Student: The target is a fascin domain-containing protein from Nannocystis: MTTIYGFRAANGCYVCAEGGGGLHLVANRGNWQAWEQFVLDDLGNDVVTIRANNGQYVCAEPSGVMMANRNVAQDWEKFTLIRREEGKFALRSFHGKFVCSDFGFYSILFANRDRIQAWEEFTLVSLSISPVGRKEFP

The starting minibinder is: NDDDKVDDTKGLSPEEREELKQKSEAMKEILRAQYKRMKKLSKKNPKYKLFKRLYKKGKKLYKRVKNKAGKSIRLFEKGYKVIDEINEALR

Folding the sequences together gives this model.
């Protein structure tokens, strides 16, 4: 059984892997669909990997941009999950930066922050695949 | 070009300057991924021409952003707007 997760950013939107994977991540979707579905794998010590709907791993590039385009999980695809108050969490990249939803730049996700503030906090929700659920592919 | 004559970065903190540098590299990476996605489209797809035009615009803006060494917030904003337009074209 696979548990599907959604990430809700501070603006109440779901994080989306554009294209269902292969492109960058944005926090601009109000509805649950296939591109807002992720699989988290727990590697221990609060480290996770994140796979988009197409099975590719989310990567924090050295620039900070979050790209869901890796077929193999190496260091840049590992994130430290940090619990926050009120059921929120933050993600710290391998490069030591916190992931933010940059609402000033089209809600694109970047791992480029030195502190955890509102834009770096997410709510992790468990999304069950319903009997009427649909996969969306471009 | 009026945007090439604007230098709106002179008051930025070191943190803000580093953020512009990071976003310049991110723009390149996003445009590269968008280009790879475009190459998978049939040239007969009605969105192919739109995507190609938008990608050329984005690449041109990225070159200007790079040539300014991150010294134009206005150019960054224009480049990311084109990235968003490309995403809309791909949907």
């Amino acid at each position: 059984m696979t548990t599907i997760y959604g990430f809700r950013a501070a603006n109440g939107c779901y994080v989306c892997a554009e294209g269902g994977g292969g492109l960058h991540l944005v926090a601009n979707r109000g509805n649950w669909q296939a591109w807002e579905q992720f699989v988290l794998d727990d590697l221990g010590n609060d480290v996770v990997t994140i796979r988009a709907n197409n099975g590719q791993y989310v990567c924090a590039e050295p620039s900070g941009v979050m790209m869901a385009n890796r077929n193999v999980a190496q260091d840049w695809e590992k994130f430290t999950l940090i619990r926050r108050e009120e059921g929120k969490f933050a993600l710290r990249s391998f490069h030591g930066k916190f992931v933010c939803s940059d609402f000033g730049f089209y809600s694109i996700l970047f791992a480029n922050r030195d502190r955890i503030q509102a834009w770096e906090e997410f709510t992790l929700v468990s999304l069950s695949i319903s009997p009427v659920g649909r996969k969306e592919f471009p | 070009n009026d945007d090439d004559k604007v230098d709106d970065t002179k008051g930025l903190s070191p943190e803000e300057r580093e953020e512009l540098k990071q976003k310049s590299e991110a723009m390149k990476e996003i445009l590269r991924a968008q280009y790879k996605r475009m190459k998978k489209l049939s040239k007969k797809n009605p969105k192919y021409k739109l995507f190609k035009r938008l990608y050329k615009k984005g690449k041109k803006l990225y070159k200007r952003v790079k040539n300014k060494a991150g010294k134009s917030i206005r150019l960054f904003e224009k480049g990311y707007k084109v990235i968003d337009e490309i995403n809309e074209a791909l949907r």

Tutor: All structures and binding effects here are computed predictions, not laboratory measurements.

Student: Step 1 mutates the binder's helix 3 with Tyr80Leu and Asn87Ile. Tyr80 packs against target Phe105, Tyr106 and Ile108, while Asn87 meets target Glu18 and hydrogen-bonds to target His24. What happens?

Tutor: Predicted affinity falls sharply, with no reliable pose. Losing the ring or the hydrogen bond could be responsible. The starting design remains the reference.

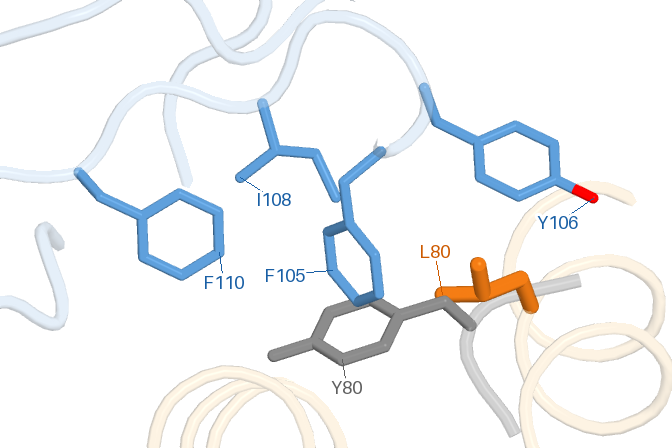
Tyr80Leu beside target Phe105, Tyr106 and Ile108, with the old side chain gray, the new orange and target residues blue. In every panel, a dashed line is a polar contact in that particular model; the discussion ignores those that don't recur across predictions.

Student: Step 2 changes helix 1: Glu19Arg, Gln22Arg, Glu29Asp and Ile30Val. On the target, Glu19 salt-bridges Arg113, Gln22 grazes Ser63 and Asn112, Glu29 hydrogen-bonds to Ser63, and Ile30 contacts His24 and Val65.

Tutor: The calculation strongly disfavors these and cannot place the binder confidently. Arginines near target Arg113 may be repelled, though the shortened side chains could also matter.

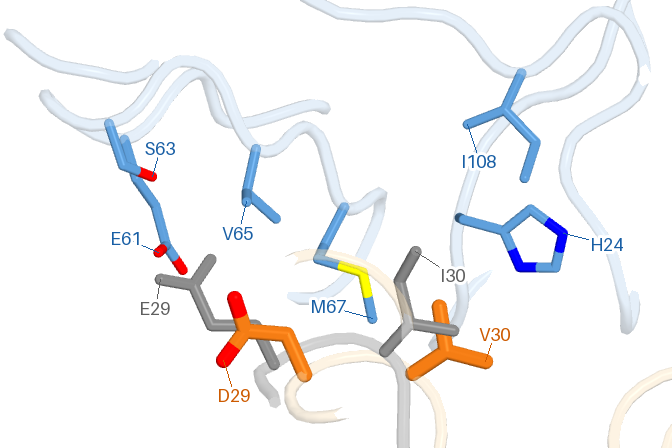
Glu29Asp and Ile30Val near target His24, Ser63 and Val65.

Student: Step 3 is Lys23His. The lysine salt-bridges target Asp102 and lies against target Phe105 and Phe110.

Tutor: This alone is expected to hurt badly, and no dependable pose emerges. Shorter and mostly neutral, histidine probably cannot both cover the rings and pair with the acid.

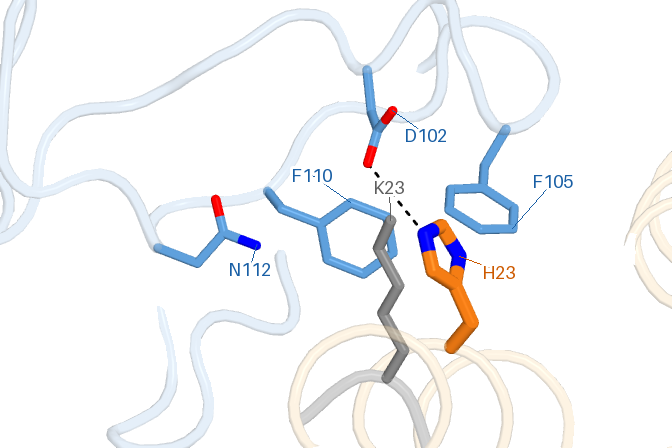
Lys23His with target Asp102, Phe105 and Phe110.

Student: Step 4 combines Glu19Tyr, Gln22His, Arg37Asp and Lys81Tyr. Besides the contacts described for Glu19 and Gln22, Arg37 touches target Gly19 and Lys81 brushes target Tyr106.

Tutor: Predicted affinity is far lower, and the placement is uncertain. Giving up the salt bridge to target Arg113 is one possible cause among several.

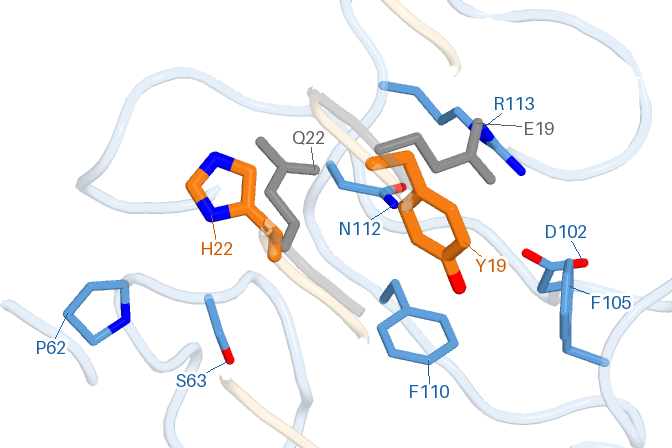
Glu19Tyr and Gln22His laid onto the earlier pose, near target Ser63, Asn112 and Arg113.

Student: What about Glu25Ala in step 5? Glu25 only skims target Ser63.

Tutor: The modelled interface deteriorates. Alanine skims the same serine, but binder Glu29 loses its contacts with target Glu61, Ser63 and Val65, suggesting an indirect effect.

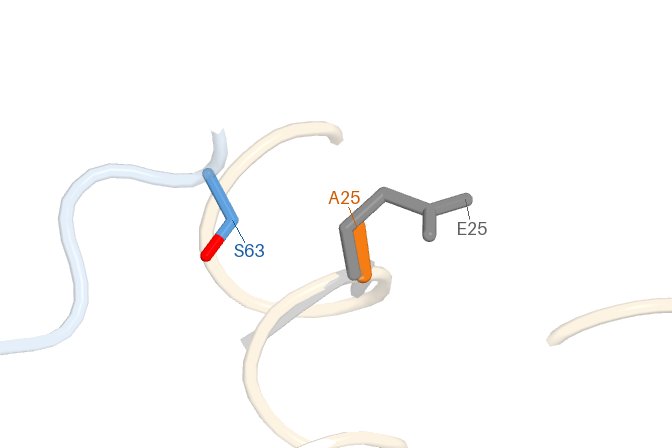
Glu25Ala beside target Ser63.

Student: Step 6 pairs Arg37Ile, by target Gly19, with Tyr80Trp, against target Phe105, Tyr106 and Ile108.

Tutor: The pair is disfavored by the calculation. With no trustworthy pose, it is unclear whether tryptophan's bulk or the missing arginine is responsible.

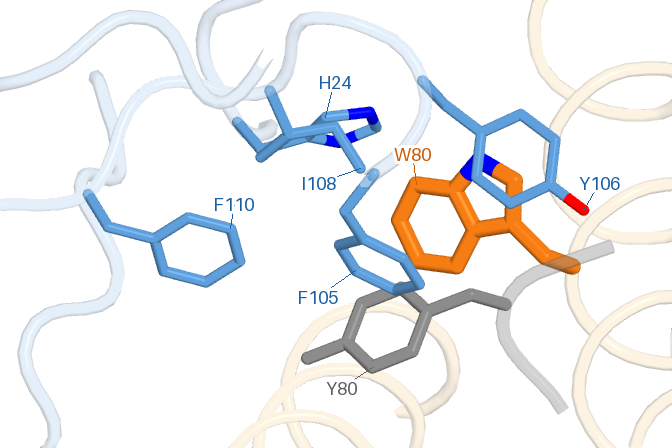
Tyr80Trp among target Phe105, Tyr106 and Ile108.

Student: Step 7 is Asn87Phe, replacing the amide that contacts target Glu18 and His24.

Tutor: Predicted affinity rises, making this the reference. The binder shifts, and Phe87 rests against target Glu18, Gly19, Leu23 and Trp35. That nonpolar burial plausibly outweighs the lost hydrogen bond and the broken salt bridge from binder Glu19.

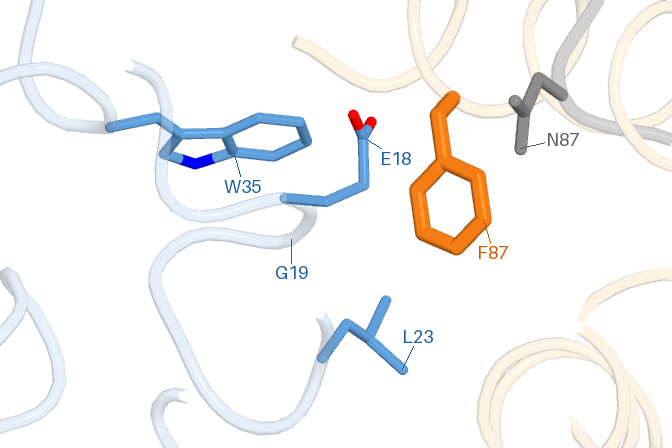
Asn87Phe with target Glu18, Leu23 and Trp35, the old binder laid onto the new pose.

Student: Step 8 adds Ala26Gly and Glu77Lys. Ala26 now touches target Phe110, and Glu77 touches target Phe105 and Tyr106.

Tutor: They are expected to hurt, so neither is kept. Lys77 retains both contacts and gains a backbone hydrogen bond with target Tyr106, but Gly26 hardly reaches the target. Binder Glu88 also loses a salt bridge to target Arg29, which may contribute.

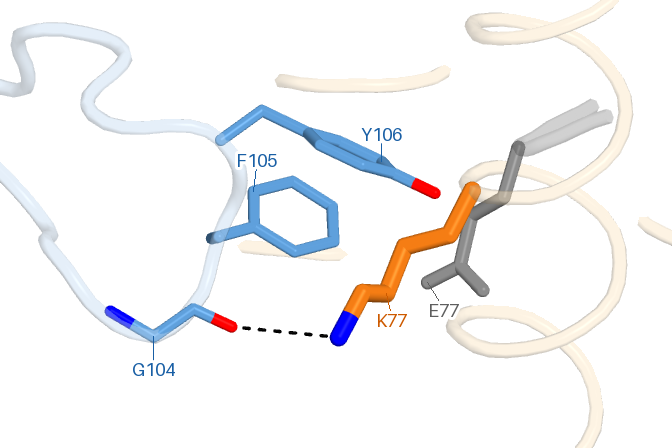
Glu77Lys near target Gly104, Phe105 and Tyr106.

Student: Step 9 repeats Ala26Gly and Glu77Lys alongside Phe87Asn and Glu88Lys. Phe87 sits by target Leu23 and Trp35, and Glu88 pairs with target Arg29.

Tutor: The modelled interface improves. The new reference is the starting design plus Gly26, Lys77 and Lys88. The pose shifts again: Asn87 regains its hydrogen bond to target His24, and binder Glu19 its salt bridge to target Arg113. Lys88 makes no lasting contact. Compared with step 8, this suggests that the value of Gly26 and Lys77 depends on the rest of the binder.

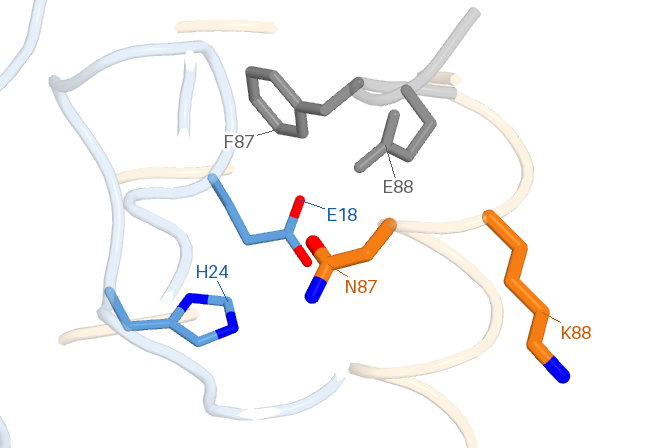
Phe87Asn and Glu88Lys with target Glu18 and His24, the old binder laid onto the new pose.

Student: Step 10 brings Leu20Phe, Gln22Glu, Glu25Asp and Arg91His. The first three positions lightly touch target Phe105, Asn112 or Ser63, while Arg91 salt-bridges target Glu18.

Tutor: Predicted affinity is lower. Glu22 gains a hydrogen bond to target Asn112, but Phe20 finds no steady partner and His91 only grazes target Arg29 and Trp35. The missing salt bridge is a plausible cost.

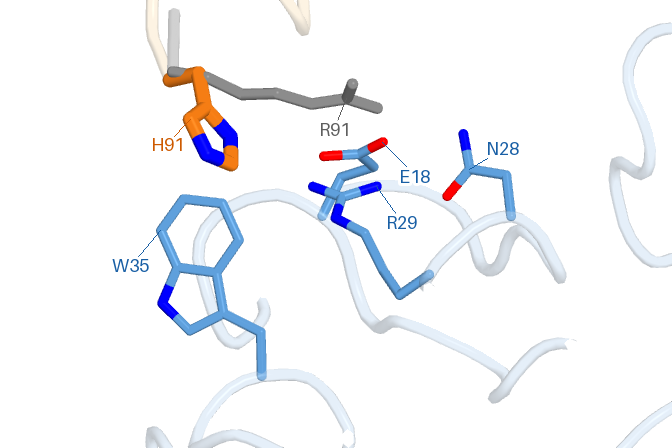
Arg91His near target Glu18, Arg29 and Trp35.

Student: Step 11 tries Glu29Tyr, Ile30Thr, Gln34Glu and Lys81Leu. On the target, Glu29 contacts Val65, Ile30 contacts His24, Val65 and Ile108, Gln34 brushes Leu23 and His24, and Lys81 contacts Tyr106.

Tutor: The set is heavily disfavored by the calculation and yields no convincing pose. Smaller, polar threonine may cover isoleucine's largely hydrophobic patch poorly, although its effect is not isolated.

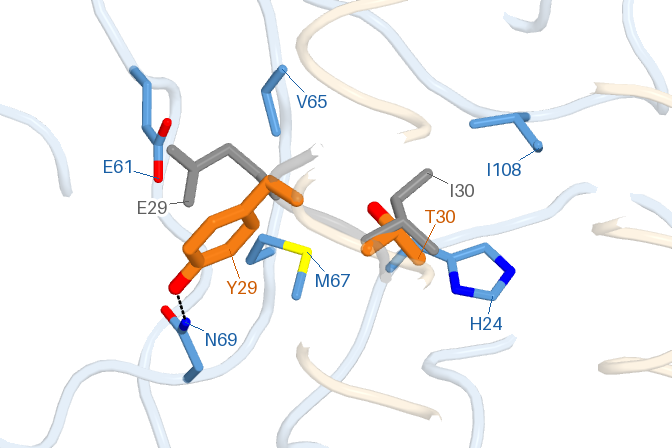
Ile30Thr and Glu29Tyr near target His24, Val65 and Ile108.

Student: Step 12 is Tyr80Lys with Asn87Ile. Tyr80 now spans target Phe105, Tyr106, Ile108 and Phe110, and Asn87 hydrogen-bonds to target His24.

Tutor: Predicted affinity falls steeply. Lys80 hydrogen-bonds to the backbone of target Gly104 and keeps Phe105 and Tyr106, but leaves Ile108 and Phe110. Ile87 scarcely touches anything. As step 1 also includes Asn87Ile, the tyrosine's share remains uncertain.

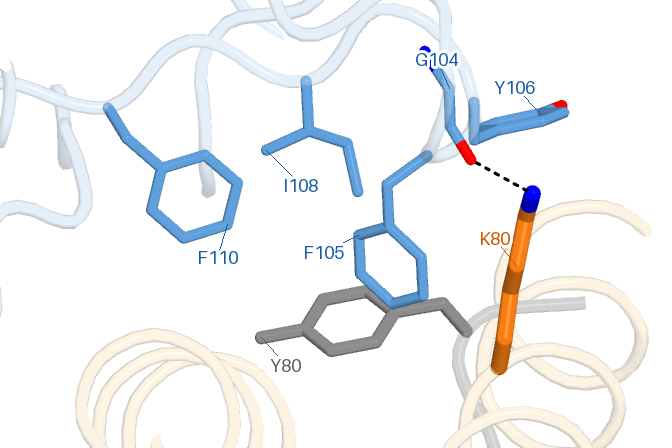
Tyr80Lys with target Gly104, Phe105, Tyr106 and Phe110.

Student: Step 13 makes Gly26Thr, Glu29Ile, Gln34Ile and Lys81Gly. Gly26 and Gln34 make only glancing contacts, Glu29 leans on target Val65, and Lys81 on target Tyr106.

Tutor: The modelled interface deteriorates greatly. Thr26 reaches target Val65 and Phe110, and Ile29 target Met67, but Gly81 nearly abandons target Tyr106. Binder Ile30 loses target Val65 and binder Tyr80 loses target Phe110, so the new packing may displace the old.

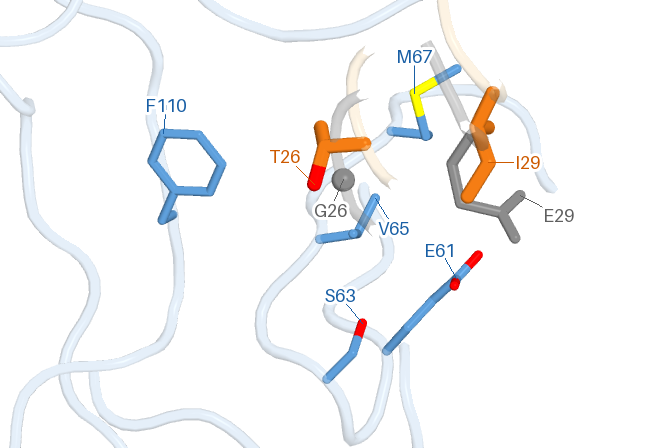
Glu29Ile and Gly26Thr near target Val65, Met67 and Phe110.

Student: Step 14 has Glu19Gln, Leu20Phe, Glu25Ala and Lys77Arg. On the target, Glu19 pairs with Arg113, Leu20 grazes Phe105, Glu25 grazes Ser63, and Lys77 rests on Phe105.

Tutor: These are expected to hurt. Phe20 and Arg77 pack against target Phe105, and Arg77 hydrogen-bonds to the backbone of target Gly104. However, neutral Gln19 cannot form the salt bridge, and Glu25Ala is already disfavored alone in step 5.

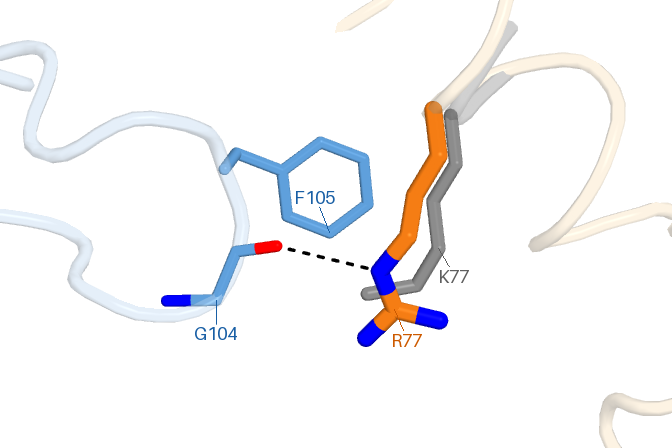
Lys77Arg beside target Gly104 and Phe105.

Student: Step 15 is Gln22Ser with Asp84Phe. Gln22 just brushes target Ser63 and Asn112, and Asp84 lies against target Tyr106.

Tutor: Predicted affinity is higher, and both join the reference. Ser22 hydrogen-bonds to target Asn112 and the backbone of target Ser63, and touches target Phe110. Phe84 packs against target Tyr106. A compact hydroxyl may fit better than a long amide, and a ring may suit tyrosine better than an acid, but their contributions cannot be separated.

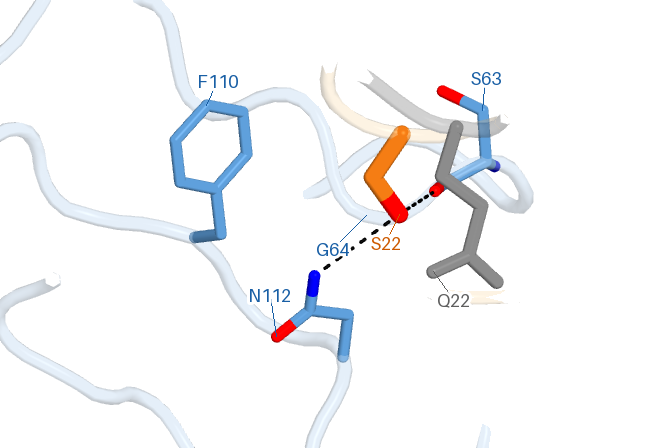
Gln22Ser among target Ser63, Phe110 and Asn112.

Student: Step 16 tries Glu29Asn and Ile30Gln, where the current side chains touch target Val65 and His24, respectively.

Tutor: The calculation strongly disfavors them, leaving the pose unresolved. Amides probably replace that packing poorly.

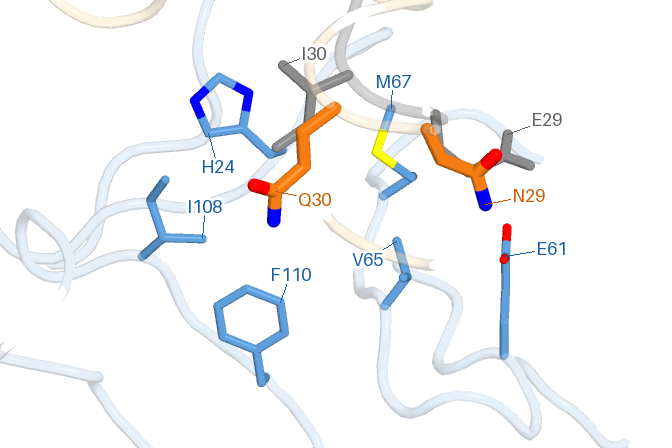
Ile30Gln and Glu29Asn laid onto the earlier pose, near target His24 and Val65.

Student: Step 17 is Ile73Val. Ile73 is only just within reach of target Phe105.

Tutor: Predicted affinity is essentially unchanged, and the reference stays. Valine makes the same marginal contact, so the missing methyl group seems unimportant.

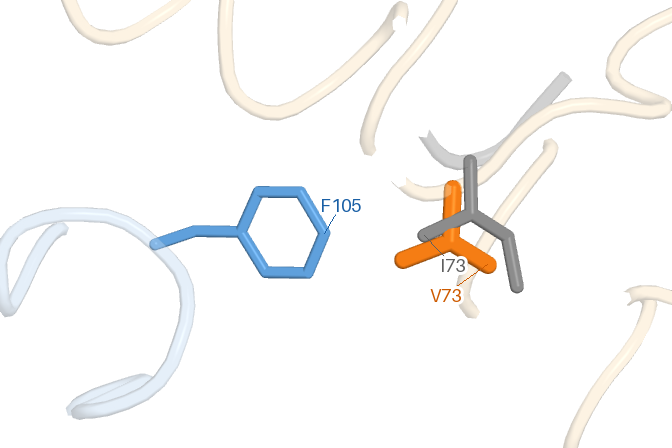
Ile73Val beside target Phe105.

Student: Which design is best overall?

Tutor: The one from step 15, carrying Gln22Ser, Ala26Gly, Glu77Lys, Asp84Phe and Glu88Lys. Its interface is confidently modelled, and its predicted affinity is far higher than the starting design's: NDDDKVDDTKGLSPEEREELKSKSEGMKEILRAQYKRMKKLSKKNPKYKLFKRLYKKGKKLYKRVKNKAGKSIRLFKKGYKVIFEINKALR

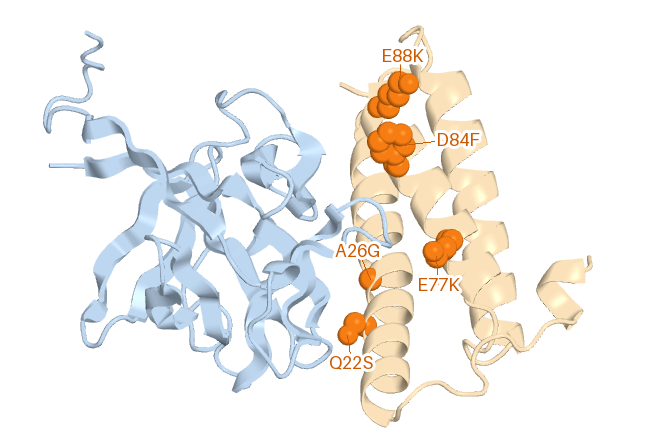
The final complex, with the target pale blue, the binder pale orange and side chains that differ from the start as orange spheres.

Student: What does this target want from a binder?

Tutor: The predictions favor covering target Phe105, Tyr106, Ile108 and Phe110 with binder Tyr80, supported by rings at 76 and 84 and lysines at 77 and 81. Around that patch, they favor complementary charges: binder Lys23 for target Asp102, Glu19 for target Arg113, and Arg91 for target Glu18. Small, polar Ser22 suits target Ser63 and Asn112, while hydrophobic Ile30 and hydrogen-bonding Asn87 meet target His24. Phenylalanine at 87 is also favored over the start, in a shifted pose.

The clearest things to avoid are histidine at 23 and alanine at 25, each disfavored alone. Replacing binder Glu19, Glu29, Ile30 or Tyr80 is also disfavored every time, though always alongside other mutations.